# Substitutions in a nanobody against a SnoaL-like protein

The target is a SnoaL-like domain-containing protein from Actinomycetes.

Target sequence: MTAPEIIVERQLAAYNSHDLDAFAATYAPDVCINRRSGDRLLGRDAVRQAYADMFAKGRCRAEIVGRLTEGDWVVDHEIAHGVTDDPLRVLVAYRVRDGLIDHVDFLG

Starting nanobody, numbered sequentially along the chain: QLQLVESGGGLVQAGGSMRLSCAASGSSDLNVMGWHRQAPGKQRELVAAIISGVTSYDDSVKGRFTISRDNTKNTVYLQMNSLKVEDTAVYYCAREAGMSGFATYWGQGTQVTVSS

In silico complex, binder last:
Amino acid sequence: MTAPEIIVERQLAAYNSHDLDAFAATYAPDVCINRRSGDRLLGRDAVRQAYADMFAKGRCRAEIVGRLTEGDWVVDHEIAHGVTDDPLRVLVAYRVRDGLIDHVDFLG
Amino acid sequence: QLQLVESGGGLVQAGGSMRLSCAASGSSDLNVMGWHRQAPGKQRELVAAIISGVTSYDDSVKGRFTISRDNTKNTVYLQMNSLKVEDTAVYYCAREAGMSGFATYWGQGTQVTVSS
């Protein structure tokens, strides 16, 4: 398992245990998130705020059905459960630098 | 069960302003809300999102549109300034999942028409 994969796995474990502090801690303070719609969210605080209610409800669960890695990047094909009635399918790329996720692209 | 109702659309001259409203009922959980639009012959696109007070915008509207939220009225707003003909569209309020930009519930939409 590559060093970037270890960080993304830590992020996934925090998501699946609904641990907001551990989840946010895997992100760089100045993380840049490019959303599917083309807009951007900036900062660890934005990540924390986006997931606070979801984690408090304690129903969300993600599984990874495919993963690609190269250099600093991890690309996951994720299925998210417990967010909506039907599971959500997401393709997401993470860049890991200095042991933290500093860039996220939601691709499809 | 969440219900979203948009209002405030209509006809406006280019350069003008308009405010759209999205009244939400049936759920207290409005942490992730967005405004989308669909112009004639085009796909629906995100215009603005608000995530627990953090806002984001499509580049085409940045500096002209402002999304805001009034928790006491359970209402999300879109203030649209310096309107252009290309802003003509049906505008939809949406509840979104996490930070991905995937909408999970839609309102019925309100027409905005910008005339030259």

All structures and outcomes below are computed predictions, and none has been measured in an assay.

Step 1. According to the prediction, G101E makes the binder worse at holding the target. G101, in CDR3, lightly brushes target R35 and S37, whereas the glutamate variant cannot be placed reliably. An acid might seem suited to a nearby arginine, but there may be little room for a side chain. The starting design remains the parent sequence.

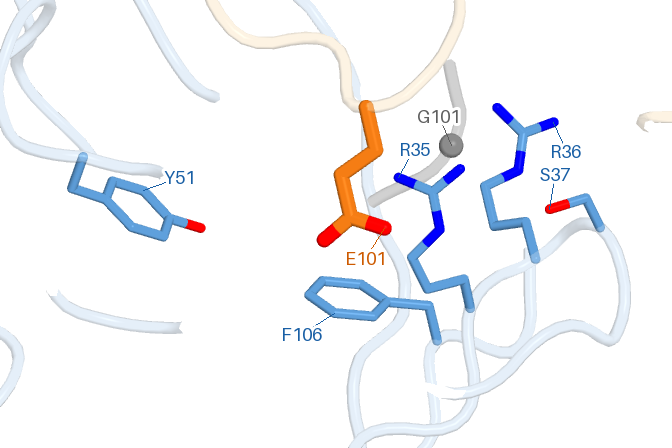
G101E laid onto the parent pose near target R35, R36 and S37, with the old residue gray, the new one orange and target residues blue. Throughout, dashed lines are the polar contacts of just the one model drawn; a bond that most other predictions lack is treated as absent in the text.

Step 2. In simulations of the complex, the S56Y variant is predicted to bind less favorably than the parent sequence. S56, in CDR2, rests against target D39 and hydrogen-bonds to it. Tyrosine also has a hydroxyl, but yields no dependable pose, perhaps because its ring is too bulky. Serine stays.

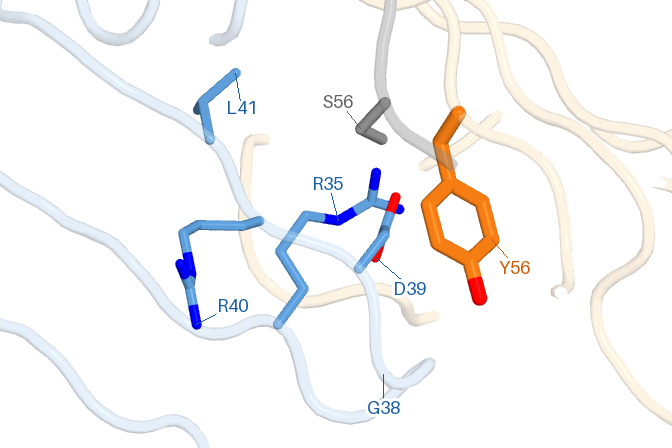
S56Y beside target D39, R40 and L41.

Step 3. From what the model says, S56N likely has no appreciable effect on binding. Asparagine only grazes target D39 and R40, giving up the hydrogen bond, and binder F102 leaves target L88. The bond to D39 thus appears dispensable when the replacement is modest in size. The parent sequence is unchanged.

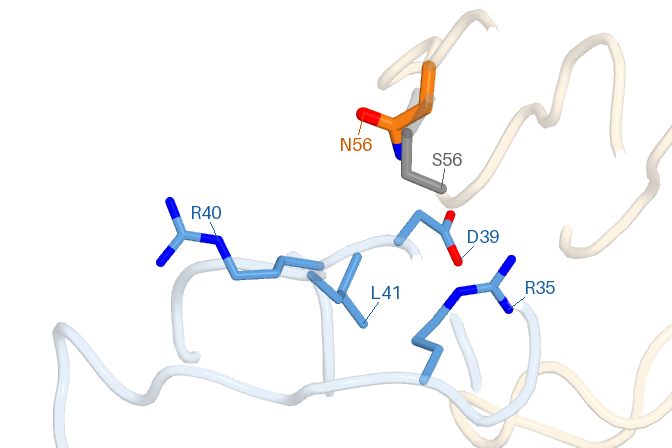
S56N beside target D39 and R40.

Step 4. S100H is predicted to make the binder worse at holding the target. S100, in CDR3, lies against target F106 and shares a backbone hydrogen bond with target R36. With histidine no reliable complex emerges, suggesting that the ring fits poorly where the chains approach so closely. Serine is retained.

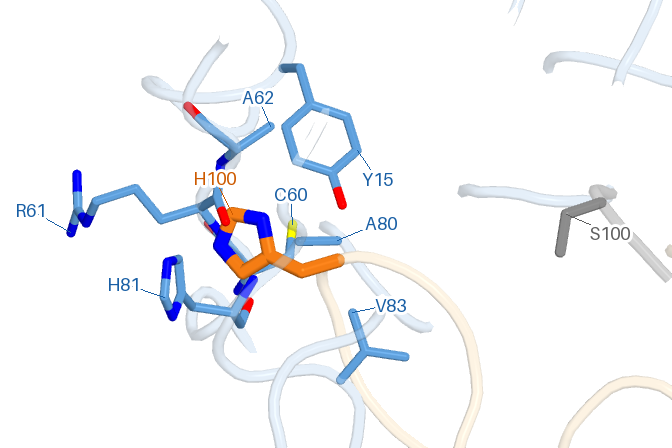
S100H laid onto the parent pose, with target Y15, R61, H81 and V83.

Step 5. In simulations, the F102R variant is expected to bind far more favorably than the parent sequence. Phenylalanine at this CDR3 position packs against target R36 and L88, while arginine sits near the like charge of R36, which does not explain a gain. The benefit may arise elsewhere: binder D29 moves away from the similarly charged target D53, and binder S52 gains hydrogen bonds to target Q49 and D53. F102R joins the parent sequence.

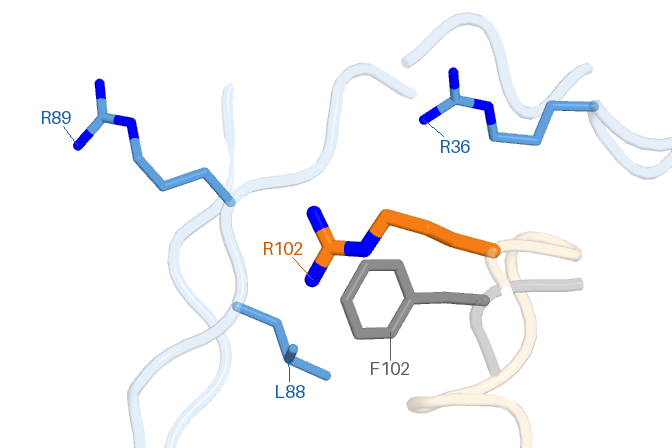
F102R with target R36, L88 and R89.

Step 6. The model indicates that R102W likely diminishes binding greatly. Tryptophan removes the positive charge beside target R36, yet leaves the binder without a trustworthy pose. Relieving that apparent repulsion seems not to compensate for replacing a flexible, polar side chain with a rigid ring system. Arginine stays.

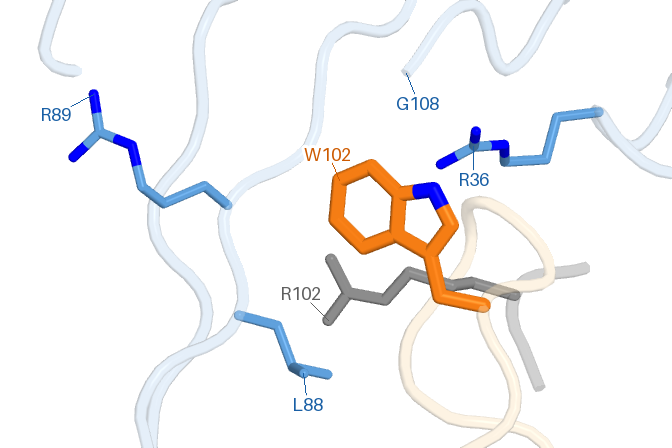
R102W laid onto the parent pose near target R36, L88 and R89.

Step 7. According to the prediction, D29S makes the binder much worse at holding the target. In the current parent sequence, D29 of CDR1 forms a salt bridge with target K57. Serine instead hydrogen-bonds to target D53, while binder S52 loses its bonds to target Q49 and D53. The charge pair may help seat CDR2 as well, and D29 is kept.

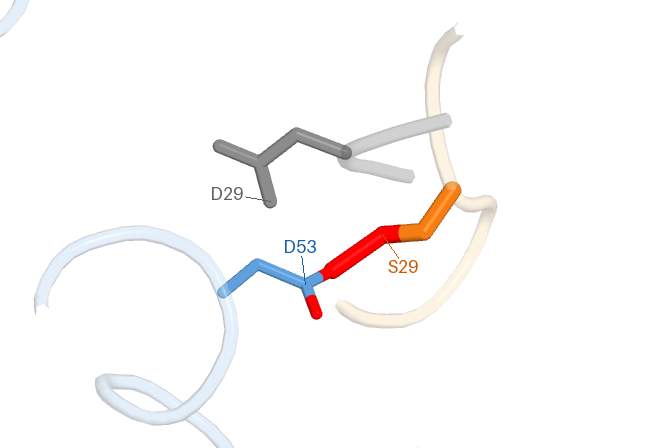
D29S near target D53, with the parent binder laid onto the new pose.

Step 8. In the simulated complex, the M99W variant is predicted to bind far less favorably than the parent sequence. M99, in CDR3, nestles among target Y51, M54 and F106. Tryptophan keeps Y51 and M54, and adds target A50 and a backbone hydrogen bond to R35, but loses F106. A flexible chain probably follows this hydrophobic surface better than a broad ring does. Methionine remains.

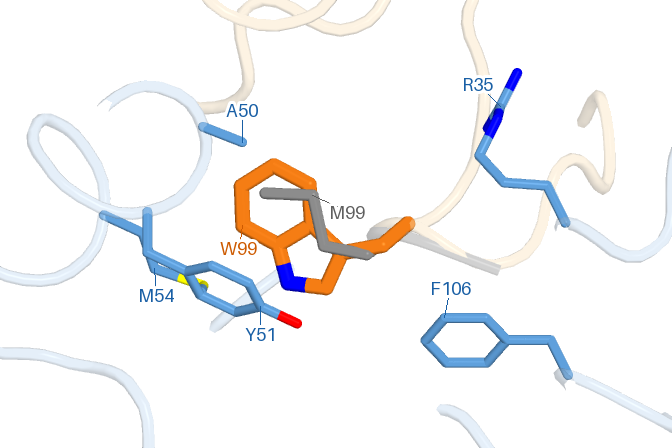
M99W among target R35, A50, Y51, M54 and F106.

Step 9. From what the model says, R102Y likely diminishes binding sharply. Tyrosine lies against target R36 and L88, as phenylalanine does in the starting design. The binder shifts, and its D29 trades the salt bridge with target K57 for a place near the acidic D53. Aromatic residues at 102 may therefore encourage a poorer overall orientation despite their local packing. R102 is retained.

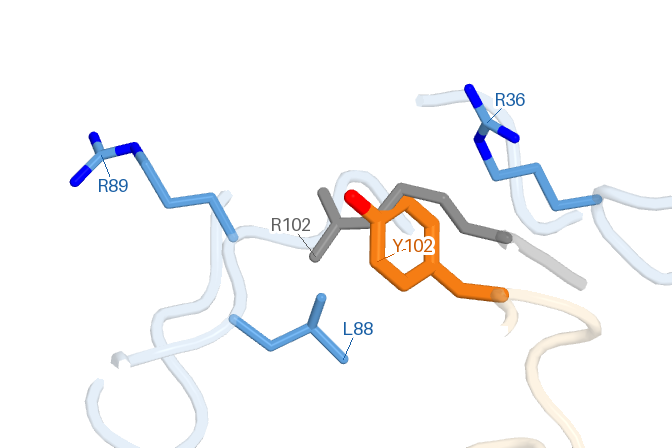
R102Y with target R36, L88 and R89.

Step 10. G101Y is predicted to make the binder much worse at holding the target. Glycine skims target R35, R36 and S37, and the tyrosine variant finds no convincing placement. Since both an acid and an aromatic fare poorly, the likely requirement is glycine's small size or backbone freedom. G101 stays.

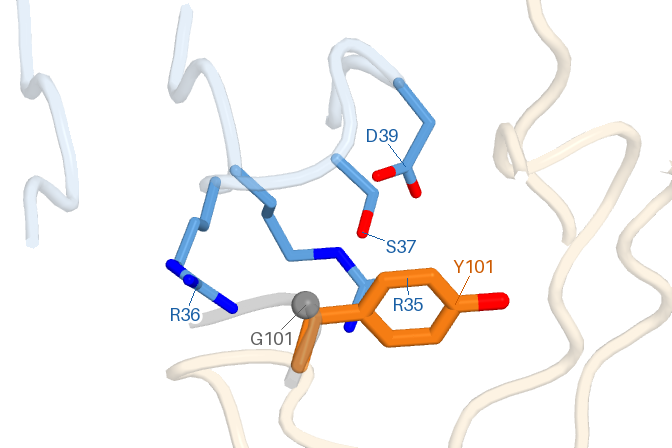
G101Y beside target R35, R36, S37 and D39.

Step 11. In simulations, the I51V variant is predicted to bind less favorably than the parent sequence. I51, in CDR2, contacts target R35, L41 and A50, but valine, a carbon shorter, no longer reaches R35. Binder S52 also switches its hydrogen bond from target D53 to the backbone of A50. The lost packing plausibly explains the decline, and isoleucine is kept.

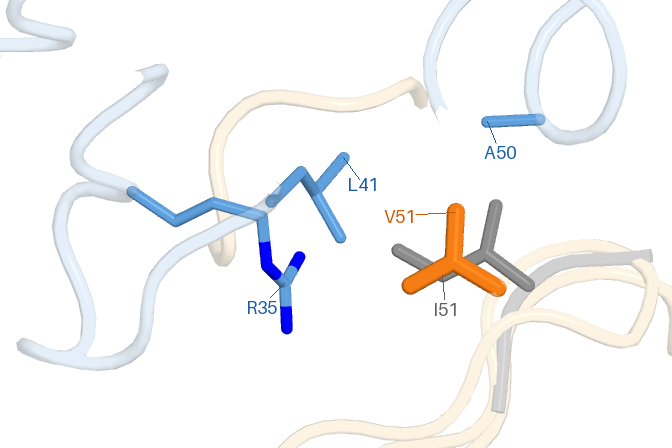
I51V with target R35, L41 and A50.

Step 12. The model indicates that S52G likely enhances binding. In CDR2, serine's hydrogen bonds to target Q49 and D53 give way to faint contact with Q49 and A50. However, binder G53 gains a backbone-to-backbone hydrogen bond with Q49, and binder V54 meets target L41. Glycine may let the loop settle so that its neighbors fit better. S52G is carried forward.

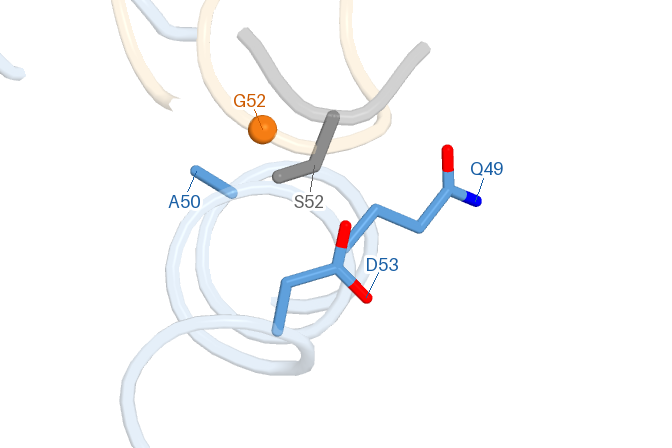
S52G near target Q49, A50 and D53.

Step 13. According to the prediction, S100A makes the binder far worse at holding the target. The backbone bond to target R36 disappears, and alanine makes only glancing contact with target R35 and F106. The pose also changes, taking binder V54 off target L41 and A50. Serine's hydroxyl may support the shape of CDR3, although the contacts do not show how. S100 remains.

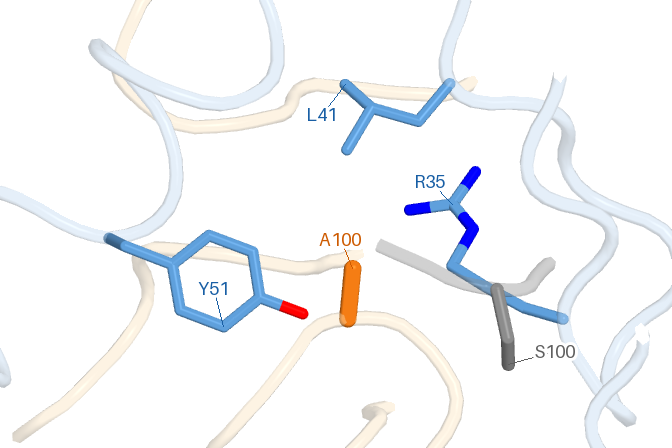
S100A near target R35, L41 and Y51, with the parent binder laid onto the new pose.

Step 14. In the simulated complex, the T104I variant is expected to bind more favorably than the parent sequence. T104, in CDR3, has no persistent target contact, whereas isoleucine just reaches target T84 and L88. Binder S27 gains a hydrogen bond to target D85, and binder R95 leaves T84. A nonpolar side chain may suit the neighborhood of L88, though such light contact is an incomplete explanation. T104I enters the parent sequence.

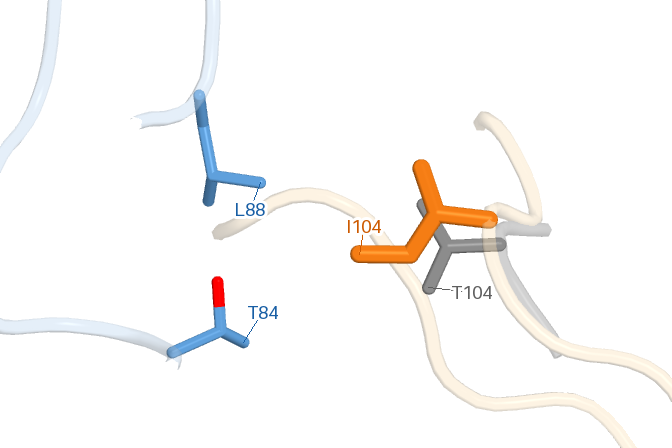
T104I beside target T84 and L88.

Step 15. From what the model says, G53S likely leaves binding about the same. This CDR2 position keeps its backbone bond with target Q49, and serine adds a hydrogen bond to that residue's backbone. The addition may merely offset the cost of taking the hydroxyl out of water. The substitution is not adopted.

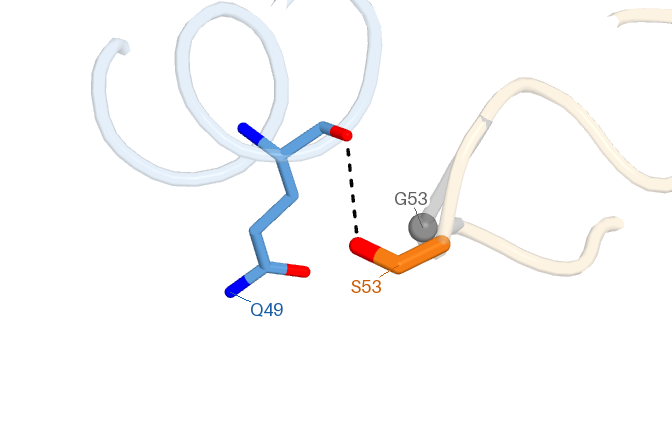
G53S beside target Q49.

Step 16. I51L is predicted to make the binder worse at holding the target. Isoleucine spans target R35 and L41, while leucine contacts only R35. Together with the valine result, this suggests that both length and branching matter in covering this patch. I51 stays.

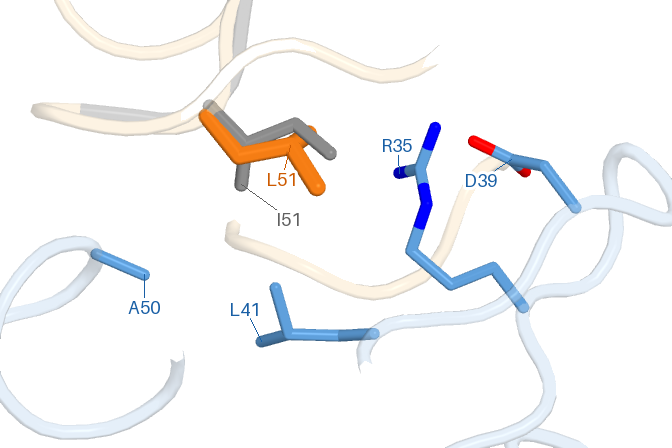
I51L with target R35, D39, L41 and A50.

Step 17. In simulations, the S100R variant is predicted to bind far less favorably than the parent sequence. Arginine preserves the contacts with target R36 and F106, and adds a salt bridge to E78 and packing against V90. Although binder G98 and M99 also gain contacts, binder S27 and G53 lose their hydrogen bonds to target D85 and Q49, and binder A97 leaves target L88. Accommodating the long side chain apparently costs more across the loops than it returns locally. Serine is retained.

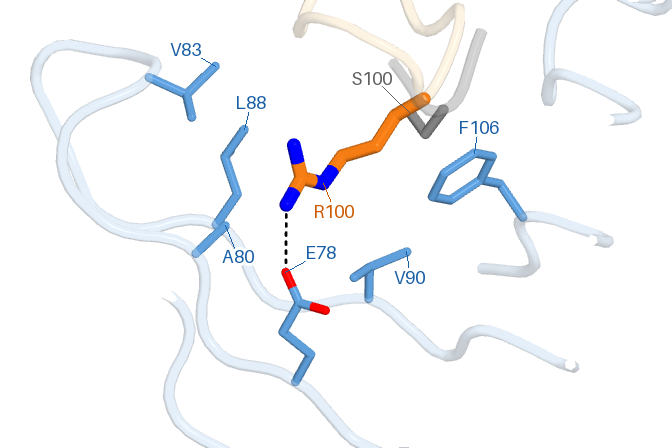
S100R among target E78, L88, V90 and F106.

Step 18. The model indicates that D29M likely diminishes binding. Methionine lies against target K57 but cannot replace the salt bridge. As with serine at this position, losing the negative charge is the probable cause, and D29 is kept.

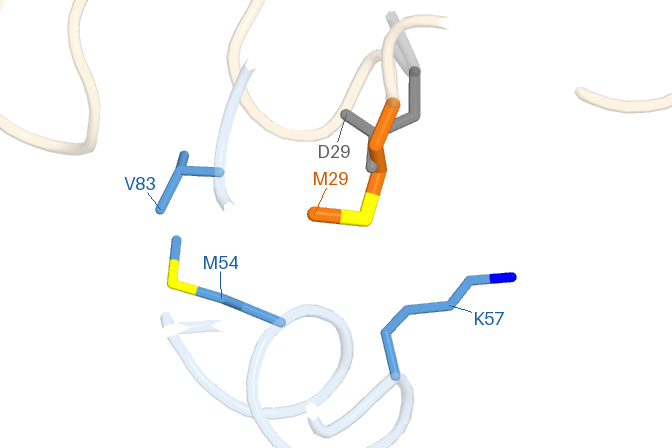
D29M near target M54, K57 and V83.

The best design of the series carries the substitutions S52G, F102R and T104I, and is predicted to bind far better than the starting nanobody.

Final sequence: QLQLVESGGGLVQAGGSMRLSCAASGSSDLNVMGWHRQAPGKQRELVAAIIGGVTSYDDSVKGRFTISRDNTKNTVYLQMNSLKVEDTAVYYCAREAGMSGRAIYWGQGTQVTVSS

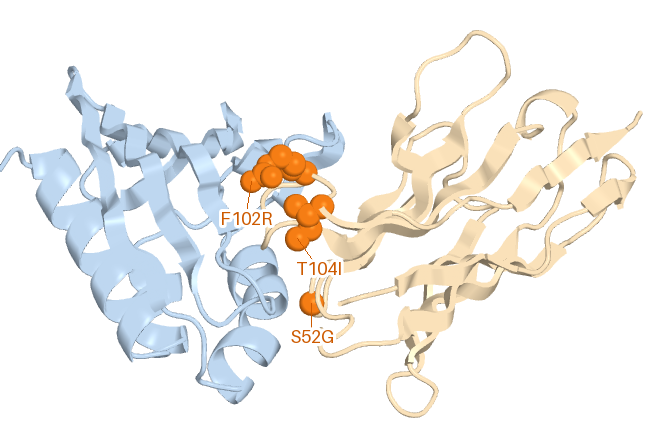
The final complex, with the target pale blue, the binder pale orange and side chains that differ from the start as orange spheres.

Against this target, the predictions favor a CDR3 that fits closely along target R35 and R36. Binder E96 pairs with R35, flexible M99 lies against target Y51 and F106, S100 bonds to the backbone of R36, and position 101 remains glycine. They prefer arginine at 102, which in the final complex rests against R36 and hydrogen-bonds to the backbone of target R89, and nonpolar isoleucine at 104.

Outside CDR3, the predictions favor an acid at binder position 29 facing target K57, isoleucine at 51 spanning target R35 and L41, and glycine at 52, with binder G53 and V54 settled against the target helix around Q49. Serine at 53 and asparagine at 56 are tolerated without benefit. The changes to avoid are aromatic residues at 56, 99, 101 or 102, an acid at 101, an uncharged residue at 29, valine or leucine at 51, and either trimming or enlarging S100, even when a replacement offers attractive contacts of its own.